# Varying a minibinder against a transposase

Target transposase: MLDTLDVNFHGKRHTDFDLKRIIRAQDQGFDIPVTAYLCGVSIRARAGIGVVFGHKRKDQYGRFGDGHLIRTSDVLKVEREGRFWVMTTVNSRYVLATFQRSNGRASLREYLRLTKGQPHPSPRSLQ

Starting 90-residue binder: QSKRRISLRLTLLSGETVTIEDVSLEEALRILEEIAKENGHEPYEIDEDEEDEDTIEDRIEYYASYLTQGPYYYDSPESLEERLEELRNQ

A model of the two together, with the target as the first chain:
């Protein structure tokens, strides 16, 4: 049960800016297929938290539906690809389209500082 | 450094209009940042290693969206996909 968690928090949705950033990410493309796009991202307790769009494993029961707040499995690395950061977790790859206001980019910067970017096999917690 | 020119006409949430005519992307961003500061909006955060011209366009779109629409949320997943397609076709 420590896989990706759908918090089932339907109160949040994407903004127009989030969607425009997702479009730019889709237009750019990525060398390795991505699982989903995340918006409003922060990194806390070894996991990413964000609002998901386009999740490859969303199902007929609404899990991982667009606009859901999710907590990812443990973050293994975060690397820049083109104009976007790509976060690799134990079971997925996420494009970080936008960051949580005030704290999102700071949480990524702290993660990168503590892990020296990549290729850390077990990211240390930012707890 | 960019040679691209841009014109924008924005109606702010206050009802005021802002017209930016035929300026560089960097100039448009400076103008929008000043307006955002005057209206108490948070600056777009950028990492030290983000210094390309595409980032300037994203920052412009950030401020234009927030100054005119605020952090607007959509009601359902179906409307998100529909809205994304509308934006893509603009």
């Amino acid at each position: 049960m420590l896989d990706t968690l759908d918090v089932n928090f339907h109160g949040k949705r994407h903004t127009d800016f989030d969607l425009k950033r997702i479009i730019r990410a889709q237009d750019q493309g990525f060398d390795i297929p991505v699982t989903a796009y995340l918006c409003g991202v922060s990194i806390r307790a070894r996991a990413g938290i964000g609002v998901v769009f386009g999740h490859k494993r969303k199902d007929q029961y609404g899990r991982f539906g667009d606009g859901h707040l999710i907590r990812t499995s443990d973050v293994l690395k975060v690397e820049r690809e083109g104009r976007f950061w790509v976060m690799t977790t134990v079971n997925s790859r996420y494009v970080l389209a936008t960051f949580q206001r005030s704290n999102g980019r700071a949480s990524l910067r702290e993660y990168l500082r503590l892990t020296k970017g990549q290729p850390h096999p077990s990211p240390r917690s930012l707890q | 450094q960019s040679k691209r020119r841009i014109s924008l006409r924005l109606t702010l949430l206050s009802g005021e209009t802002v017209t930016i005519e035929d300026v560089s992307l960097e100039e448009a961003l400076r103008i929008l940042e000043e307006i955002a500061k005057e209206n108490g909006h948070e600056p777009y955060e950028i990492d030290e290693d983000e210094e390309d011209e595409d980032t300037i366009e994203d920052r412009i779109e950030y401020y234009a969206s927030y100054l005119t629409q605020g952090p607007y949320y959509y009601d359902s997943p179906e409307s998100l996909e529909e809205r994304l397609e509308e934006l893509r076709n603009q």

The target site combined a hydrophobic patch (L19, I22, I23, F53), the aromatic F17, and a spread of arginines including R21, R24, R80, R83, R101 and R105. Binder helix 4 covered the patch, helix 3 lay against target F17, and acidic side chains faced the arginines.

All structures and binding effects were predicted from modelled interfaces, not measured. Each trial mutated the working design, the best so far. Residues below belong to the binder unless identified as the target's.

## Trial 1: Y44I/R88F

Loop residue Y44 rested on target F17, while R88 in helix 4 touched target I23, hydrogen-bonded to target Q26 and paired with target D27. Judged against the starting design, the variant's predicted hold was far looser. No reliable pose emerged. Phenylalanine cannot reproduce arginine's polar bonds, but either mutation could have been responsible.

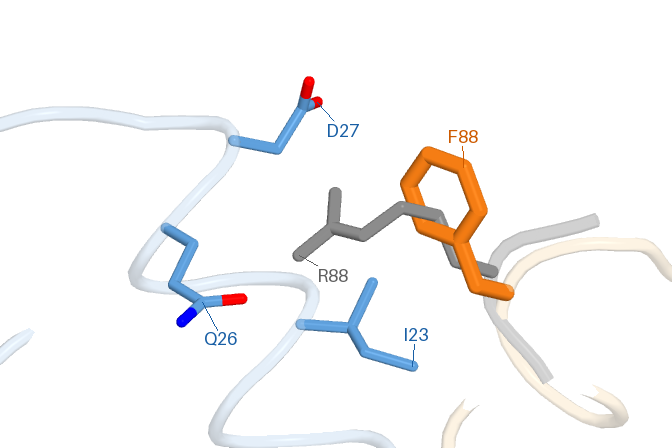
R88F beside target I23, Q26 and D27, with the old side chain gray, the new orange and target residues blue. Only one of the repeated predictions is pictured each time, with dashes for its possible hydrogen bonds; some don't hold up in repeat predictions, and the text doesn't count them.

## Trial 2: D52T/Y62R

D52 in helix 2 had no steady contact; Y62 in helix 3 lay against target F17 and hydrogen-bonded to target R101. The variant was predicted to bind far worse. It could not be placed confidently, perhaps because the new arginine was repelled by target R101, though D52T may have contributed.

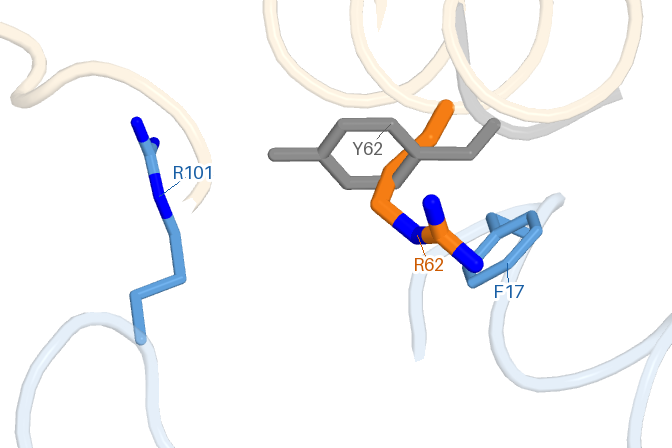
Y62R beside target F17 and R101.

## Trial 3: E57Y/D75Y

E57 in helix 3 grazed target R24, and loop residue D75 grazed target R13. Computed binding placed the variant far below the working design. Its pose was uncertain. Such faint contacts did not explain the drop, although losing two acids may have weakened attraction to this basic surface.

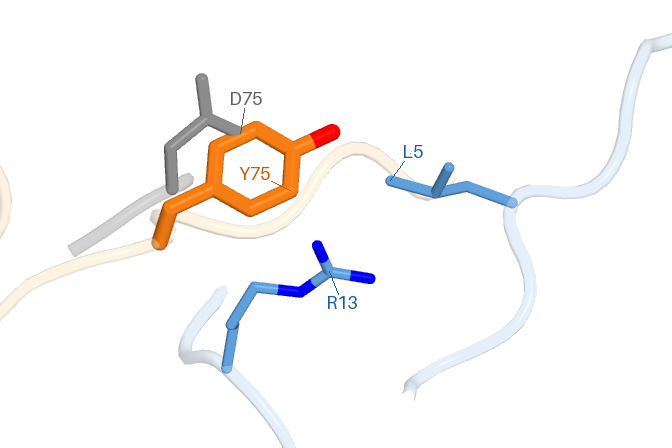
D75Y beside target L5 and R13.

## Trial 4: D58W/Q69N

D58 in helix 3 formed salt bridges with target R21 and R24, while loop residue Q69 brushed target D16. The variant's modelled hold was far looser than the working design's. No dependable pose remained. Losing the bridges was a plausible cause, not separable here from shortening Q69.

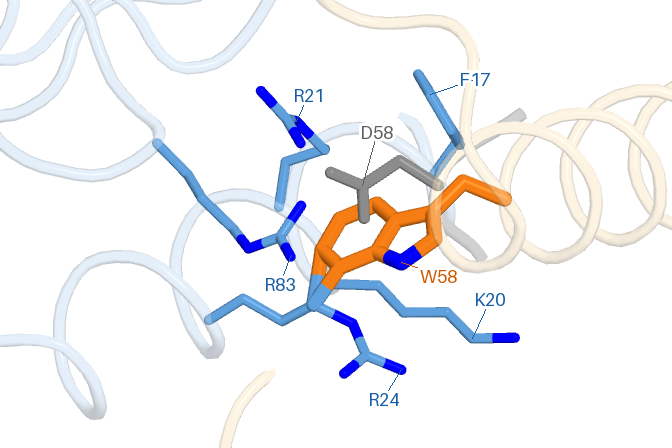
D58W among target F17, R21, R24 and R83.

## Trial 5: E57K/R83N

E57 scarcely reached target R24; the binder's R83, in helix 4, paired with target D16 and leaned on target L19. The variant was expected to bind far worse. It found no convincing placement. A lysine facing arginines, the loss of the salt bridge, or both may have been to blame.

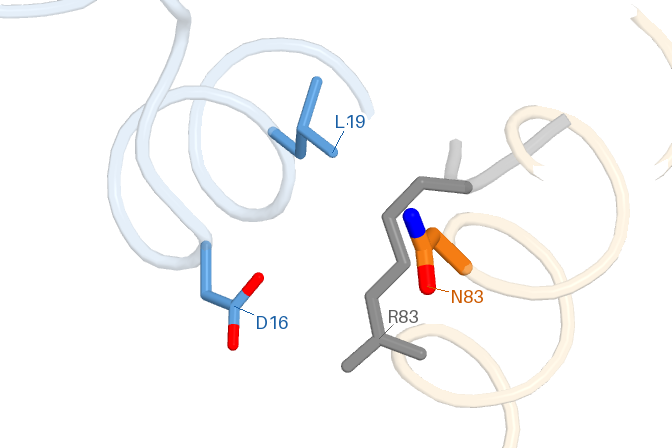
Binder R83N beside target D16 and L19.

## Trial 6: L80I/L84Y

In helix 4, L80 touched target H14, L19 and D66, and L84 touched target I22, I23 and F53. Predicted binding placed this variant above the working design, and both mutations were carried forward.

I80 met target H14, F53 and D66. Y84 packed against target I23, Q26 and F53 and hydrogen-bonded to that glutamine, while Y74 gained a backbone hydrogen bond with target H14. Tyrosine plausibly suited a hydrophobic patch with a polar rim, though the gain belonged to the pair.

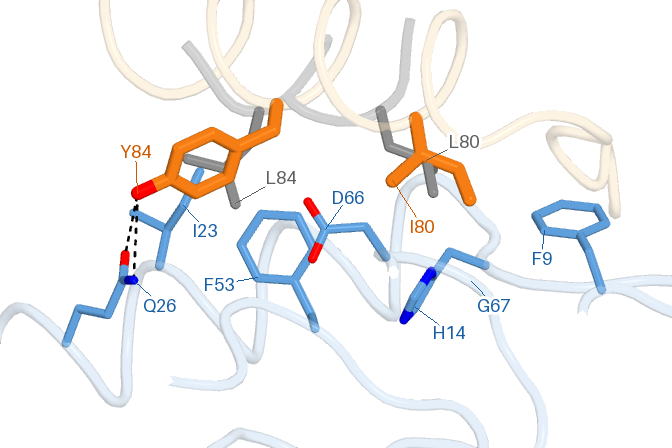
L80I/L84Y among target H14, I23, Q26, F53 and D66.

## Trial 7: D58W

D58 now bridged target R21, R24 and R83. Against the working design, the variant's predicted hold was looser. Tryptophan lay on target F17, R21 and R24, but the bridges disappeared, as did D54's backbone hydrogen bond to target R83. Added bulk apparently could not replace charge pairing.

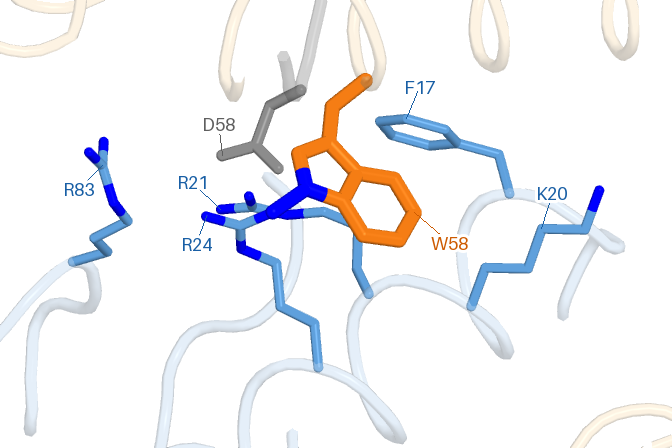
D58W beside target F17, R21, R24 and R83.

## Trial 8: Y84R

Y84 contacted target I23 and F53 and hydrogen-bonded to target Q26. The variant was predicted to bind worse. Arginine kept the hydrophobic neighbours but lost the glutamine, suggesting that tyrosine's rigid ring and hydroxyl fitted better than a flexible, charged chain.

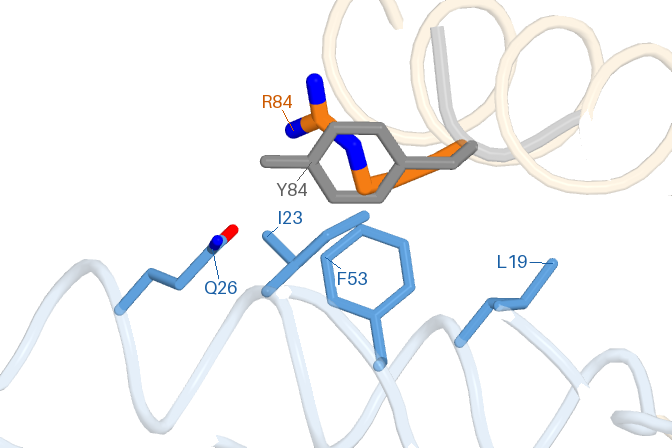
Y84R among target L19, I23, Q26 and F53.

## Trial 9: Q69R/Y73E

Q69 hydrogen-bonded to target D16, and Y73, also in a loop, rested on target K12, R13 and T15. Computed binding put the variant about level with the working design, which was retained. R69 formed a salt bridge with target D16, whereas E73 only skimmed the surface. A gain and a loss may have cancelled, or neither mattered much.

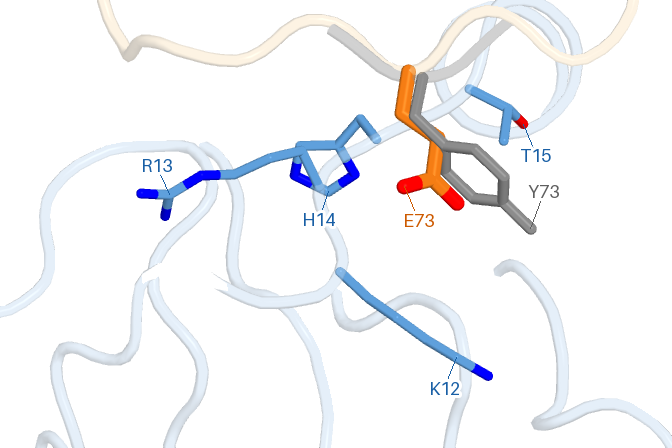
Y73E beside target K12, R13, H14 and T15.

## Trial 10: Y62V

Y62 touched target F17 and hydrogen-bonded to target R101. The variant's modelled hold was looser than the working design's. Valine still met target F17 but lacked the hydrogen bond; Y44 also lost target F17, and D47 its bridge to target R105. Tyrosine's reach and hydroxyl probably helped organize this region.

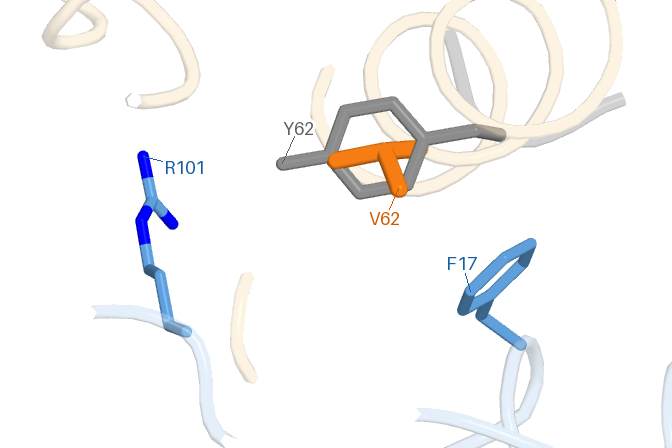
Y62V beside target F17 and R101.

## Trial 11: E57A/Y84L

E57 grazed target R24 and R83, while Y84 engaged target I23, Q26 and F53. The variant was expected to bind worse. A57 made no steady contact, and L84 touched target L19, I23 and F53 without reaching target Q26. This echoed trial 8 in suggesting a role for tyrosine's hydrogen bond, although removing the acid could also have mattered.

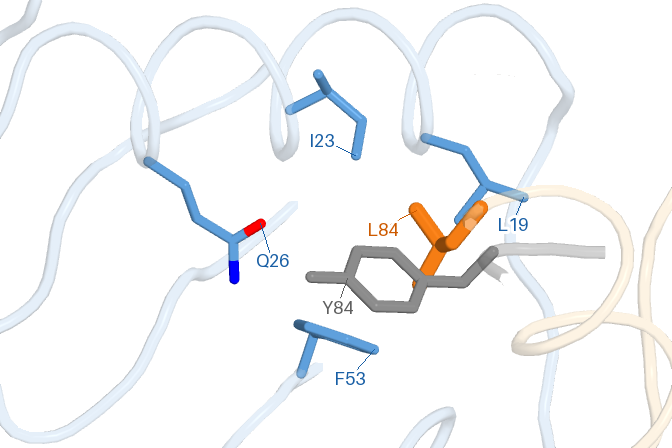
Y84L among target L19, I23, Q26 and F53.

## Trial 12: H41V/D54I

Of these loop residues, H41 had no steady contact, and D54 touched target R83, with a backbone hydrogen bond. Predicted binding placed the variant above the working design, so both mutations were kept.

V41 made no steady contact either, and I54 only brushed target R21 and R105. However, D52 gained a salt bridge to target R80 and a backbone hydrogen bond to target R83, while other bonds, including D47's bridge to target R105, disappeared. A local rearrangement may have helped, but the contacts gave no clear explanation.

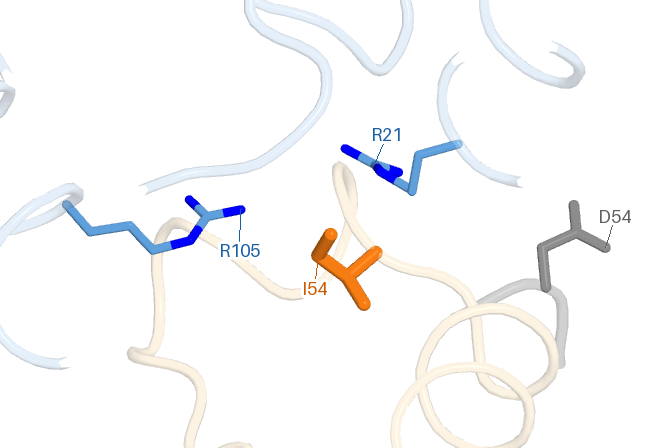
D54I beside target R21 and R105, with the old binder laid onto the new pose.

## Trial 13: T55D

Loop residue T55 leaned on target R83. Judged against the working design, the variant's computed hold was looser. Aspartate formed a salt bridge with that arginine, but D52 lost its backbone bond to it, and other contacts were traded. The new bridge seemingly did not repay the disturbance.

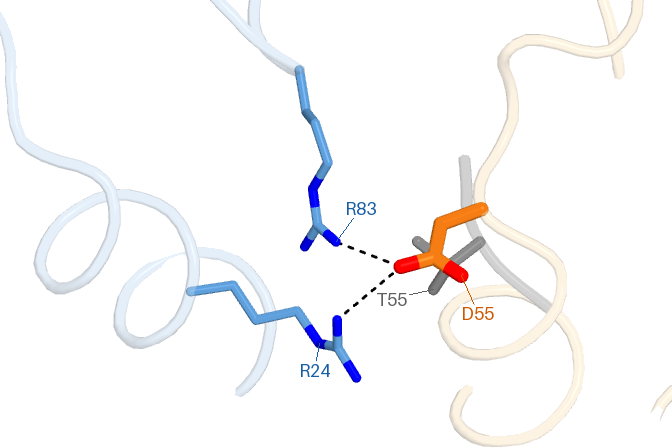
T55D beside target R24 and R83.

## Trial 14: D58K

D58 paired with target R21 and R24. The variant was predicted to bind far worse. No trustworthy pose emerged, probably because lysine turned attraction into repulsion. Together with D58W, this pointed to a need for negative charge here.

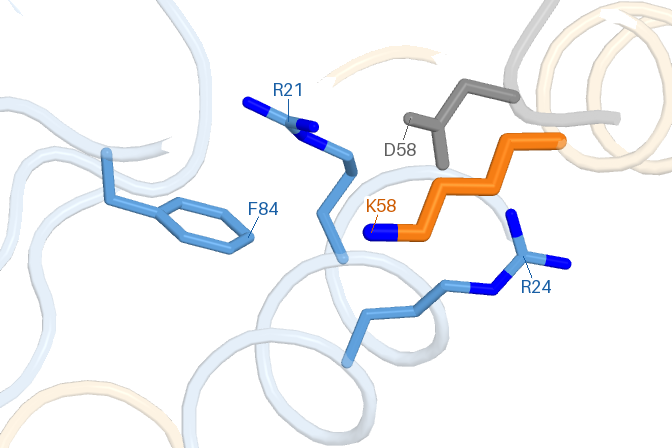
D58K beside target R21, R24 and F84, with the variant laid onto the earlier design's pose.

## Trial 15: E61D

E61 in helix 3 touched target K20 and formed a salt bridge with it. Computed binding placed the variant above the working design, and the mutation was kept. D61 bridged both target K20 and R24, and D58 gained packing against target R21. The shorter side chain apparently positioned the same charge more usefully.

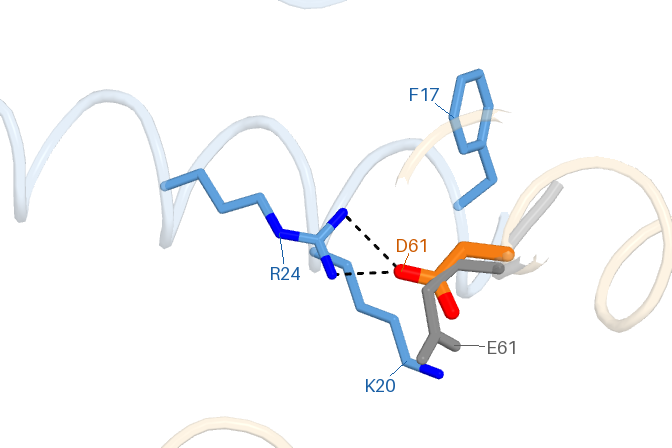
E61D beside target F17, K20 and R24.

## Trial 16: Q69R/I80K

Q69 hydrogen-bonded to target D16, and I80 nestled against target F9, H14, F53 and D66. The variant's predicted hold was far looser than the working design's. R69 paired with target D16; K80 hydrogen-bonded to the backbone of target D66 but lost the aromatic neighbours. Since Q69R appeared tolerated in trial 9, lost packing at position 80 was the likelier, though unproven, cause.

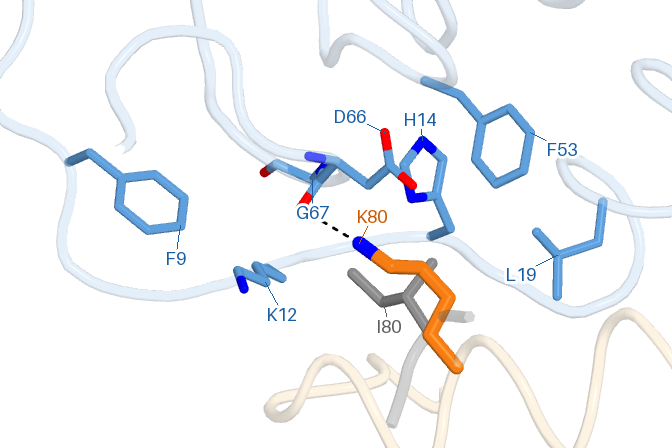
I80K among target F9, H14, F53 and D66.

## The resulting design

The best design carried H41V/D54I/E61D/L80I/L84Y and was predicted to bind far better than the start, with a confidently modelled interface.

Final sequence: QSKRRISLRLTLLSGETVTIEDVSLEEALRILEEIAKENGVEPYEIDEDEEDEITIEDRIDYYASYLTQGPYYYDSPESIEERYEELRNQ

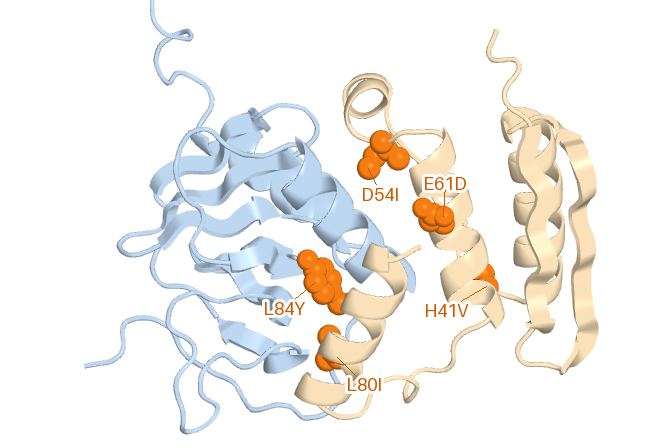
The final complex, with the target pale blue, the binder pale orange and side chains differing from the start as orange spheres.

## What this target wants

On helix 4, the predictions favored hydrophobic packing with polar bonds at its edge: isoleucine at 80 against target F9 and F53, and tyrosine at 84 covering target I23 while reaching target Q26. L87 extended the packing, and binder R83 and R88 paired with target D16 and D27, respectively.

On helix 3, they favored aspartates at 58 and 61 facing target K20, R21 and R24, and tyrosine at 62 spanning target F17 and R101. Acids in helix 2 met target R80, R105 and R109.

The predictions argued against lysine or tryptophan at 58, replacing the tyrosines at 62 or 84, and probably charge at 80. Nor did they favor acids everywhere on this basic surface: threonine beat aspartate at 55, so the placement of a charge appeared to matter as well as its sign.